The starting design was a 118-residue nanobody set against a largely helical face of its target, a 3'-5' exoribonuclease Rv2179c-like domain-containing protein from Hyphomicrobiales.

Target sequence: MAQDTHAVTHVMVDIETLGTAPGSAILSIGAVAFDPFTEVLGEEAEWHISLHSCTAAGLTMDPSTLLWWLEQSDAARAATFKGRGAGNRLLFVLQEFSGWLSSVRSLYAPRIWAHGASFDPILLDAAYRAVGEKAPWDFRDLRDTRTIFDLAGISSLAEYRCANDVHHSALSDAKVQARAVGDAYRLLGLVKPEVAA

Starting nanobody: QVQLVESGGGLVQAGGSLRLSCAASGFTLSSAFTAWFRRAPGKEREFVAAIRFRTGETFYTDSVKGRFTISRDHAKNTVSLQMNSLRPEDTAVYYCATLDLLDFDSYWGQGTRVTVSA

Modelled complex:
């Protein structure tokens, strides 16, 4: 048996972008598989995307974000965009992300979580379309952390951040969000449905 | 040698006009996001207007909309700011700055002074 056919895989996805609207350039994707009923984090991945490949595909950058970067120090821009010429192409990264999702799923379609289901998966969908690909999820499988946090009374993610998290990377943020969803399930008394052996 | 040089500043009476120019040498503006900022005495630098050189798309702060026009010139490798209906509160040092959208390097000019007298 290659995969557990009786369990649905949950995946938290977080992205970093140069804008907030569909069609914005995607700088990175962070993803972590997790089980909200056991609070266990599983496989994780992170990709950095060449900005040039985003603009070549017709993705855009928000003017207010460009103005902000224009005013940052040379050191700050270098720290964020260093390695840009050696970065991975948008099409390649999206294909890798799709392959990774396929590798962590069970026979059932994974549940794709985001902190704002109207943001991360929607902007990713636009990026997939820009390179002639199809996002590997159905909209019905999207899950929004903000709803579960409201129900569980979680108002801050600060307590779910590890002490050694120095920066808000997409992967680090995805892990924080996944831990919080697990805690929300516990606080709400959600129990895993009976699992067949 | 990479340089941005502003020109066109000066003293003008309220209601008058000035045209500022920002010329790039040693690099092309063709892939750049170019903006004008200004700093009035004792105040923080603030955004005025910007243009994406390749597309011609423009952006303005609210206080200058309808009075200022930013434009590009591919042949001269310049960006200009036409300032009409000037007011004393437009008095500032105006800076041209550019952000290359391929590598996110930025360059700033040294500024040109605009004084609007009552």
């Amino acid at each position: 048996m290659a995969q557990d056919t009786h369990a649905v895989t949950h995946v938290m996805v977080d992205i970093e972008t140069l804008g907030t609207a569909p069609g914005s350039a995607i700088l990175s994707i962070g993803a972590v598989a997790f089980d909200p009923f056991t609070e266990v984090l599983g496989e994780e991945a992170e990709w950095h995307i060449s900005l040039h490949s985003c603009t070549a595909a017709g993705l855009t950058m928000d003017p207010s974000t460009l103005l902000w970067w224009l005013e940052q120090s040379d050191a700050a821009r270098a720290a964020t965009f260093k390695g840009r010429g050696a970065g991975n192409r948008l099409l390649f990264v999206l294909q890798e992300f799709s392959g990774w999702l396929s590798s962590v799923r069970s026979l059932y379609a994974p549940r794709i979580w985001a902190h704002g289901a109207s943001f991360d998966p929607i902007l990713l969908d636009a990026a997939y379309r820009a390179v002639g690909e199809k996002a590997p999820w159905d909209f019905r499988d999207l899950r929004d952390t903000r709803t579960i946090f409201d129900l569980a009374g979680i108002s801050s993610l600060a307590e779910y951040r590890c002490a050694n998290d120095v920066h808000h990377s997409a992967l680090s943020d995805a892990k924080v969000q996944a831990r919080a969803v697990g805690d929300a399930y516990r606080l709400l008394g959600l129990v895993k449905p009976e699992v067949a052996a | 040698q990479v340089q941005l040089v502003e020109s066109g500043g000066g003293l003008v009476q309220a209601g008058g006009s000035l045209r500022l120019s920002c010329a790039a040498s040693g690099f092309t503006l063709s892939s750049a996001f170019t903006a004008w900022f200004r700093r009035a005495p004792g105040k923080e630098r603030e955004f005025v207007a910007a243009i994406r050189f390749r597309t011609g798309e423009t952006f303005y702060t609210d206080s200058v909309k309808g009075r200022f026009t930013i434009s590009r010139d591919h042949a001269k490798n310049t960006v200009s700011l036409q300032m009409n209906s000037l007011r004393p509160e437009d008095t500032a040092v105006y800076y041209c700055a550019t952000l290359d959208l391929l590598d996110f390097d930025s360059y700033w000019g040294q500024g040109t002074r605009v004084t609007v007298s009552a």

None of these binders was made or assayed, and all structures and binding effects are predictions. Residues are numbered sequentially along each chain, without an antibody numbering scheme.

The binder's F33 in CDR1, framework residues F37, F47 and W108, and CDR3 residues A97, L99 and L101 covered a hydrophobic patch around target L66, L67 and L70. Binder F104, also in CDR3, nestled among target L18, L51, M61, L66, W69 and F81, with its backbone hydrogen-bonded to target R77. Framework R45 formed a salt bridge with target E71. Each variant was built on the best design so far and compared with it.

The first variant combined A50G in CDR2 with F104R and ranked far worse. It had no reliable pose. Binder A50 had made no lasting target contact, so the likelier cause was placing a charge in the nonpolar surroundings of F104, although glycine may also have loosened the nanobody.

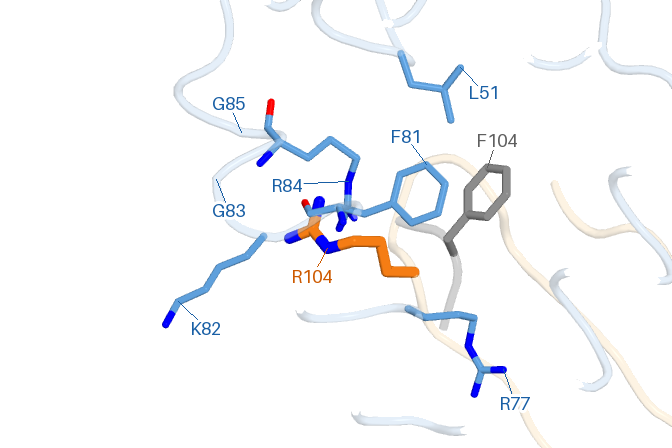
F104R is overlaid on the earlier pose, with the old side chain gray, the new one orange and target residues, including L51, R77 and F81, blue. Dashes in these pictures mark polar contacts in a single prediction; some don't hold up in repeat predictions, and the text doesn't count them.

With A97L, D103I and F104V, all in CDR3, the design came out far behind in the prediction. Its placement on the target was uncertain. Valine may have been too short to replace the buried ring, and leucine may have crowded target L70 where alanine had fitted.

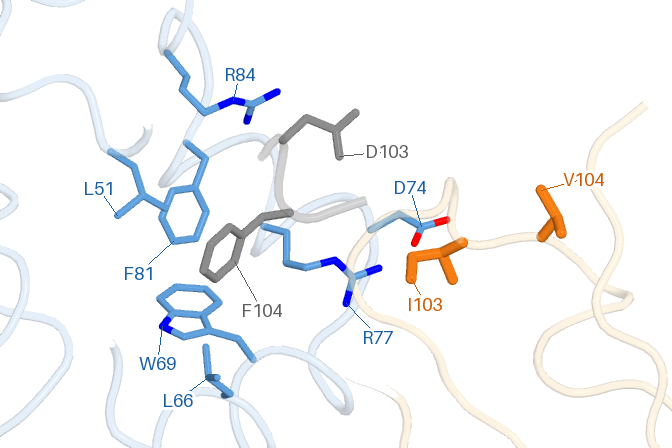
F104V and D103I are overlaid on the earlier pose near target L51, W69 and F81.

The substitutions L102A, D103E and S106A left the ranking about the same and were not kept. Binder position 102 lost a faint contact with target H52, while E103 only grazed target F81 and K82. A106 gave up the serine's hydrogen bond to target R77, which suggests that this bond mattered little.

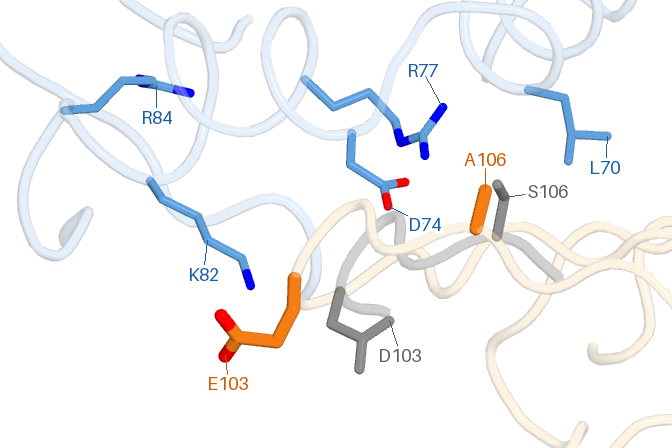
S106A and D103E are shown with target L70, R77 and K82.

Together, T98V, L99Y and D103N were predicted to impair binding severely. No dependable pose emerged. Of the replaced residues, only L99 had been firmly engaged, against target L66 and L70, where a larger, more polar tyrosine may not have fitted.

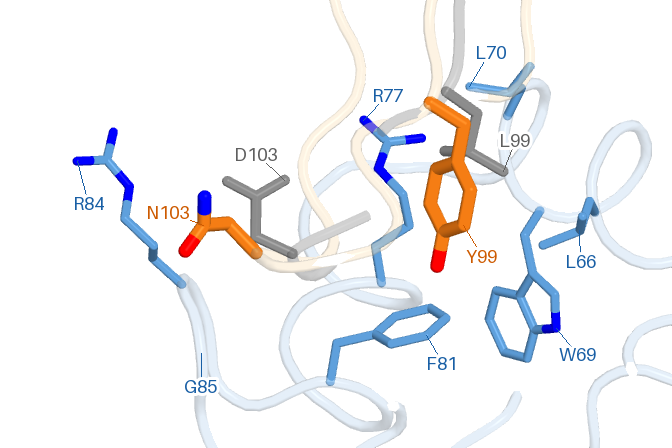
L99Y and D103N appear with target L66, W69 and L70.

A variant carrying T98L, L101D and D103R ranked worse. Binder L101 had rested against target M61 and L66, whereas aspartate merely brushed target T55 and T60, plausibly because a carboxylate is costly to bury against nonpolar side chains. Contacts at the other substituted positions hardly changed, but binder F104 lost target L66 and binder W108 lost target E71.

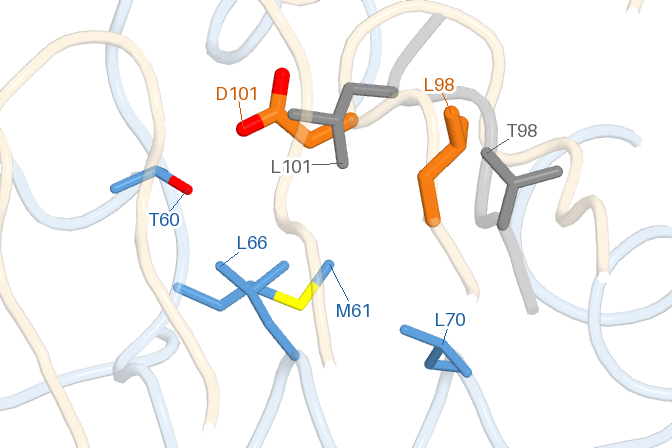
L101D and T98L are shown beside target T60, M61, L66 and L70.

When F33W, L99T and D103S were introduced, the modelled interface deteriorated sharply. The nanobody could not be placed with confidence. Its F33 and L99 had both leaned on the target's leucine patch, so enlarging one while shortening the other may have spoiled the fit.

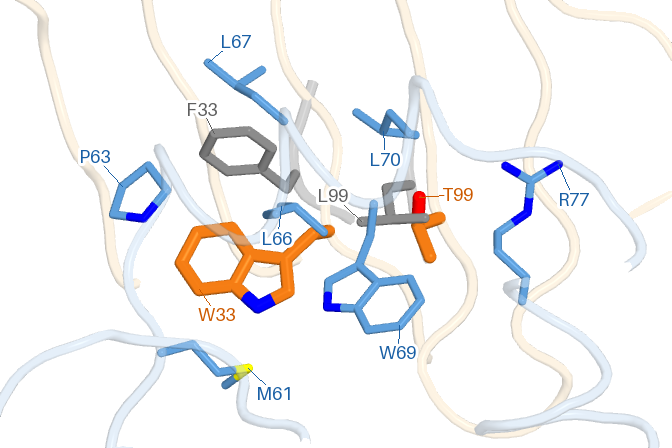
F33W and L99T appear with target P63, L66, L67 and L70.

The combination of S31N, F104E and S106A came out ahead in the prediction and became the best design so far. Glutamate gave up most of the phenylalanine's hydrophobic neighbours, lying instead against target L51 and G83. It accepted a hydrogen bond from the backbone of L51, while its own backbone bonded to that of G83. A backbone NH is a good partner for a carboxylate, which may explain why a charge was accommodated here. Binder A106 lay against target R77 without the former hydrogen bond, and position 31 in CDR1 still made no lasting contact.

Elsewhere, binder L99, L101 and L102 gained contacts with target F81, L51 and R84, respectively. The binder lost its R45 salt bridge, the hydrogen bond from R52 to target M61 and the contact of A97 with target L70.

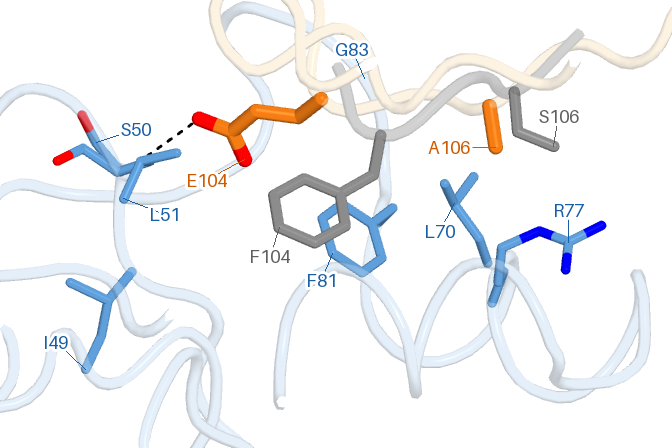
F104E and S106A are shown with target L51, R77, F81 and G83.

On this new background, F59I, L101R and E104A ranked far worse. The variant had no credible pose. Alanine could not reproduce the glutamate's bond to target L51, arginine brought charge to a site lined by target L51, M61 and L66, and isoleucine replaced the ring resting on target P63. Any of these could have contributed.

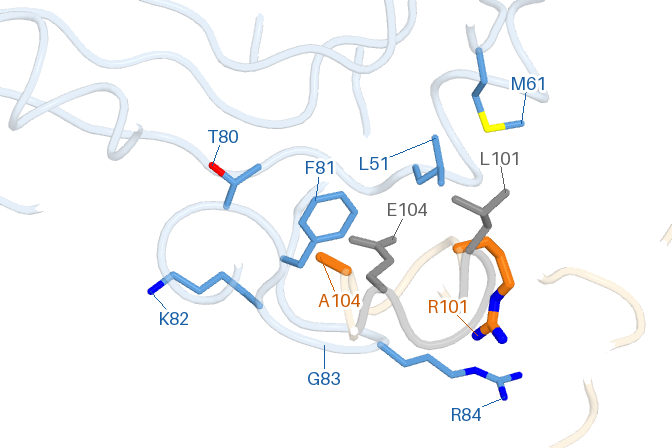
E104A and L101R are overlaid on the earlier pose near target L51, M61 and G83.

R52F, D103E and E104F made no appreciable difference to the ranking and were not carried forward. Binder F104 returned to its hydrophobic site, and F52 in CDR2 settled against target M61 and L66, but position 103 lost its salt bridge and backbone bond to target R84. The binder's R45 salt bridge returned as the recent gains at L99, L101 and L102 disappeared. CDR3 thus seemed to have two workable arrangements, one with phenylalanine at 104 and one with glutamate.

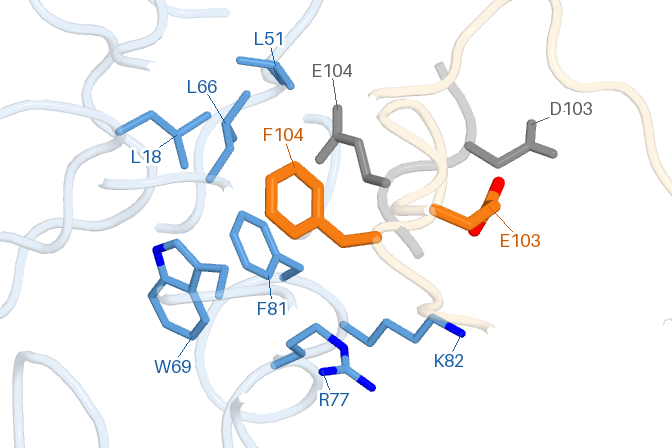
E104F and D103E appear with target L18, L51, W69 and F81.

The substitutions L99H, L101F and L102P put the design far behind in the prediction. Without a trustworthy pose, the cause remained unclear. Histidine added polarity beside target L66, L70 and F81, and proline may have constrained the loop where leucine had met target R84.

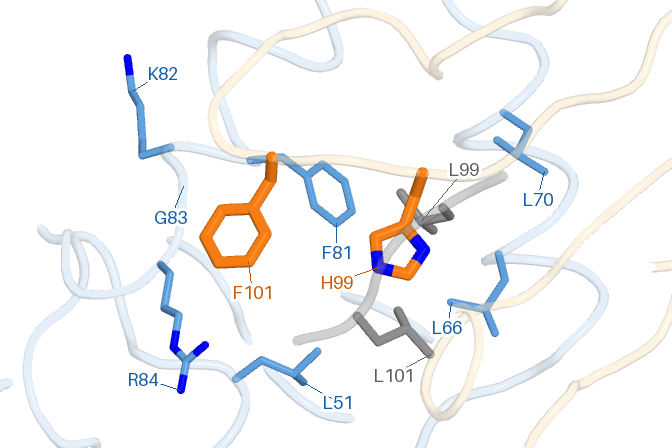
L99H and L101F are overlaid on the earlier pose near target L51, L66, L70 and F81.

A variant with R52F, L101F and D103Y was predicted to improve binding, and all three substitutions were kept. Where binder R52 had only grazed target M61, phenylalanine lay against target P63 and L66. Binder F101 presented a larger surface to the same target residues as leucine, L51, M61 and L66, while Y103 gave up the aspartate's bonds to target R84.

The binder also regained its R45 salt bridge and A97 contact, and its E104 reached target F81, although its L99 lost target L66. Better hydrophobic coverage probably outweighed the lost bonds, but no single substitution could be credited.

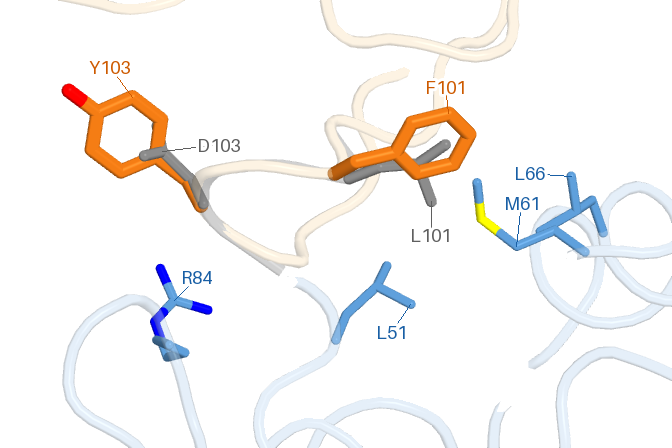
L101F and D103Y are shown with target L51, M61, L66 and R84.

With R54S and F59N in CDR2, the modelled interface improved, giving a new best design so far. Binder position 54 had no persistent contact before or after, and N59 lay against target P63 as phenylalanine had, so the local contacts did not explain the gain. In other loops, binder N31 now touched and hydrogen-bonded to target H52, and binder F101 formed a backbone-to-backbone bond with the same histidine.

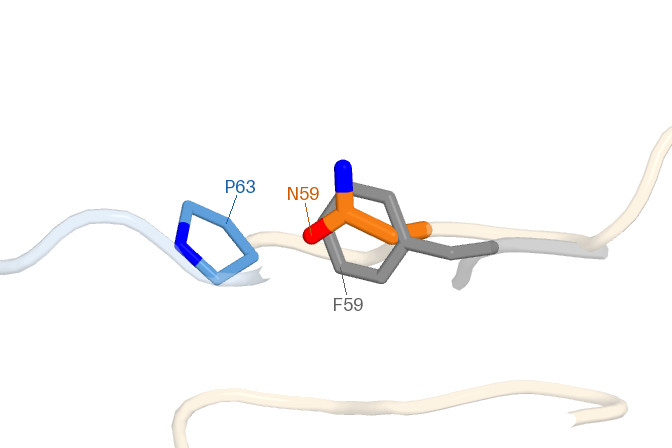
F59N is shown beside target P63.

Introducing N59T, L102I and E104R made the design rank far worse. Arginine bonded to the backbone of target I49 and F81, in place of the glutamate's partners L51 and G83. Because arginine donates hydrogen bonds where glutamate accepts them, it may have drawn the loop out of position. Binder F101 and I102 both lost their hold on target H52, and T59 scarcely reached target P63. New contacts, including a salt bridge from binder D105 to target K82, did not compensate.

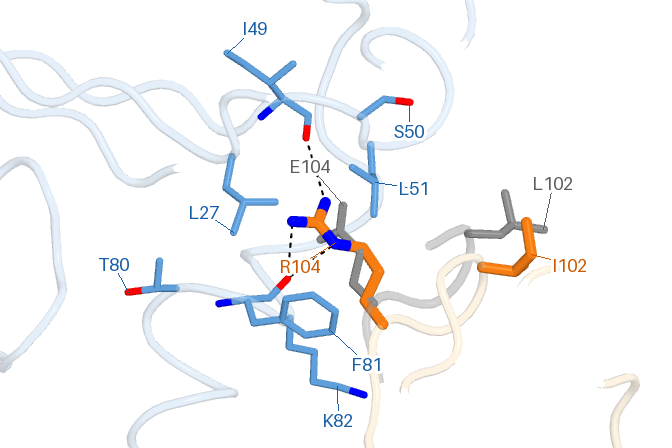
E104R and L102I appear with target I49, L51, F81 and K82.

The variant bearing F101L, Y103E and E104W came out behind in the prediction. Tryptophan reached target L18, L66 and F81, much as the original phenylalanine had, but sacrificed the bonds to target L51 and G83. The smaller L101 retained only target M61 and L66, and position 103 lost a backbone bond to target R84. Binder N31 and L102 also let go of target H52, so the added burial apparently did not repay these losses.

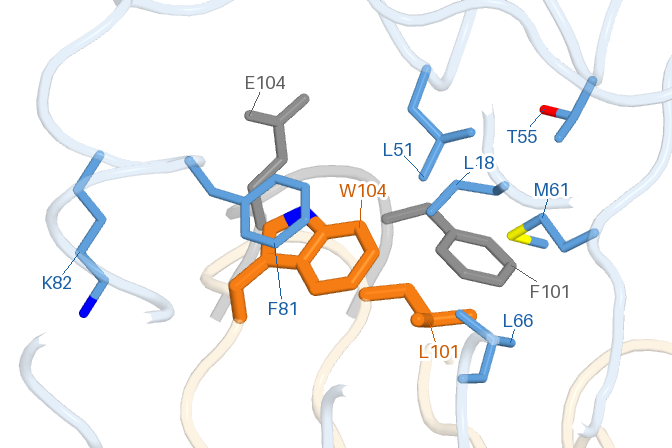
E104W and F101L are shown with target L18, L51, M61, L66 and F81.

N31S, L99S and F101W were predicted to impair binding greatly. The nanobody adopted a different pose, in which neither S31 nor W101 held a lasting contact and S99 had left target L70. Tryptophan may have been too bulky for the phenylalanine's site, and serine too small and polar to replace leucine.

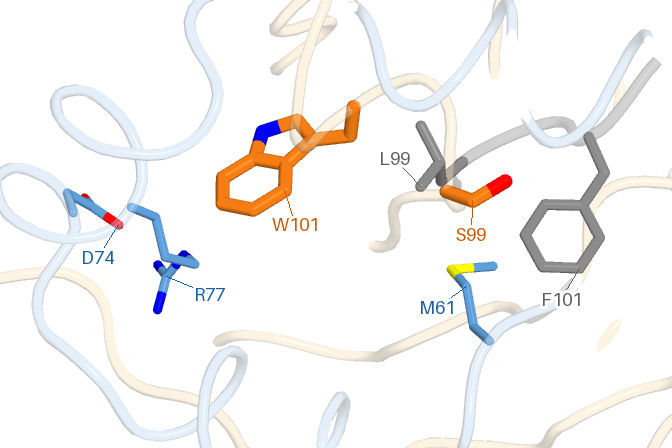
F101W and L99S appear with target M61, D74 and R77, with the old binder overlaid on the new pose.

After the substitutions E104I and D105Y, the modelled interface deteriorated markedly. Isoleucine touched target R77 and F81, but the hydrogen bonds to target L51 and G83 were gone, and tyrosine forfeited the aspartate's salt bridge with target R84. The bonds to target H52 vanished too, suggesting that the acidic pair had helped position the neighbouring residues.

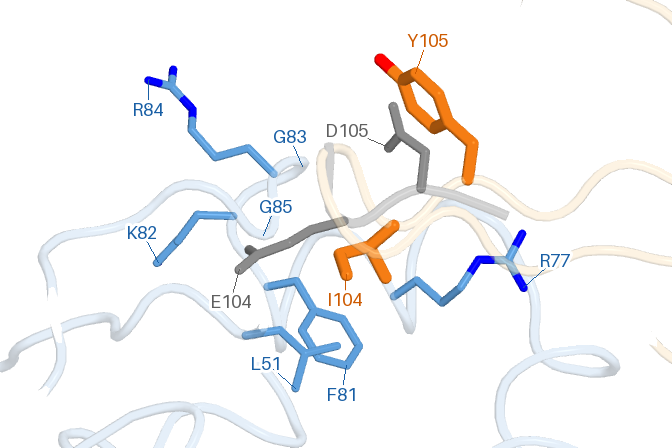
E104I and D105Y are shown with target L51, R77, F81 and R84.

A variant combining E57F, T98L and L99M ranked far worse. It yielded no convincing pose. Binder E57 and T98 had only skimmed the target, while L99 had lain against target L70. Methionine is usually a mild replacement for leucine, and the contacts offered no clear reason for so large a loss.

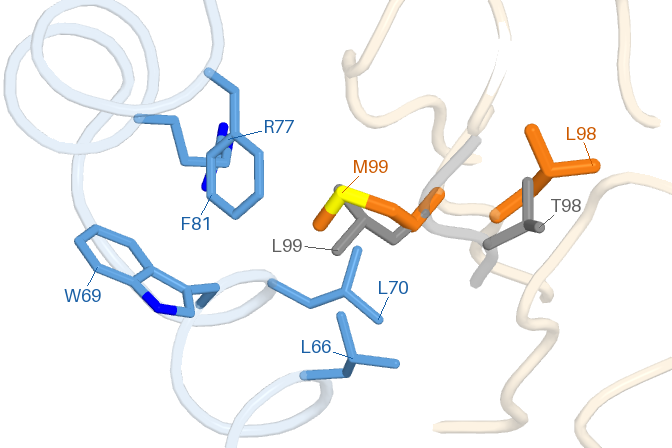
L99M and T98L appear with target L66, W69 and L70.

With F101Q, E104I and D105E, the design fell far behind in the prediction. Glutamine only brushed target L51 and M61, where the ring had been well seated, and isoleucine again lacked the glutamate's hydrogen bonds. Binder E105 paired with target K82 instead of R84, while binder N31 lost target H52 and Y103 lost its bond to target R84. The relocated salt bridge was apparently too little to offset these changes.

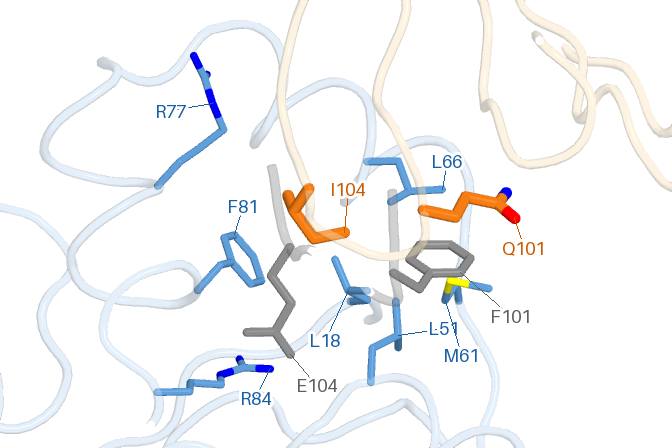
E104I and F101Q are shown with target L51, M61, F81 and R84.

The best design overall carried S31N, R52F, R54S, F59N, L101F, D103Y, F104E and S106A. It ranked far better than the starting design, and its interface was predicted with confidence.

Final nanobody: QVQLVESGGGLVQAGGSLRLSCAASGFTLSNAFTAWFRRAPGKEREFVAAIFFSTGETNYTDSVKGRFTISRDHAKNTVSLQMNSLRPEDTAVYYCATLDFLYEDAYWGQGTRVTVSA

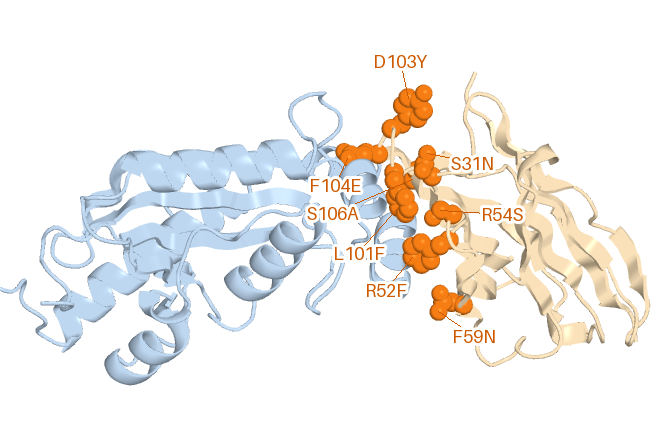
The whole final complex is shown with the target pale blue, the binder pale orange and the side chains that differ from the start as orange spheres.

For this target, the predictions favored close hydrophobic coverage of M61, P63, L66, L67 and L70, supplied by binder F33, F37, F47, F52, A97, L99 and W108, with binder R45 pairing with target E71 alongside. Leucine was the safe choice at binder position 99, since every variant that replaced it ranked far worse, though always with other substitutions present. Position 101 suited leucine or, in the best designs, phenylalanine against target L51, M61 and L66. Variants with charged, polar or bulkier residues there fell behind.

The predictions also favored polar anchoring around target L51, H52, G83 and R84. In the best design, binder E104 bonded to the target backbone, D105 paired with target R84, and N31 and the backbone of F101 engaged target H52. Phenylalanine was a workable alternative at binder position 104, whereas variants with alanine, valine, isoleucine, arginine or tryptophan there all ranked lower. Binder positions 54, 103 and 106 appeared more forgiving. The changes to avoid were those that disturbed the fit over the leucine patch or, once the polar anchors had formed, pulled CDR3 away from them.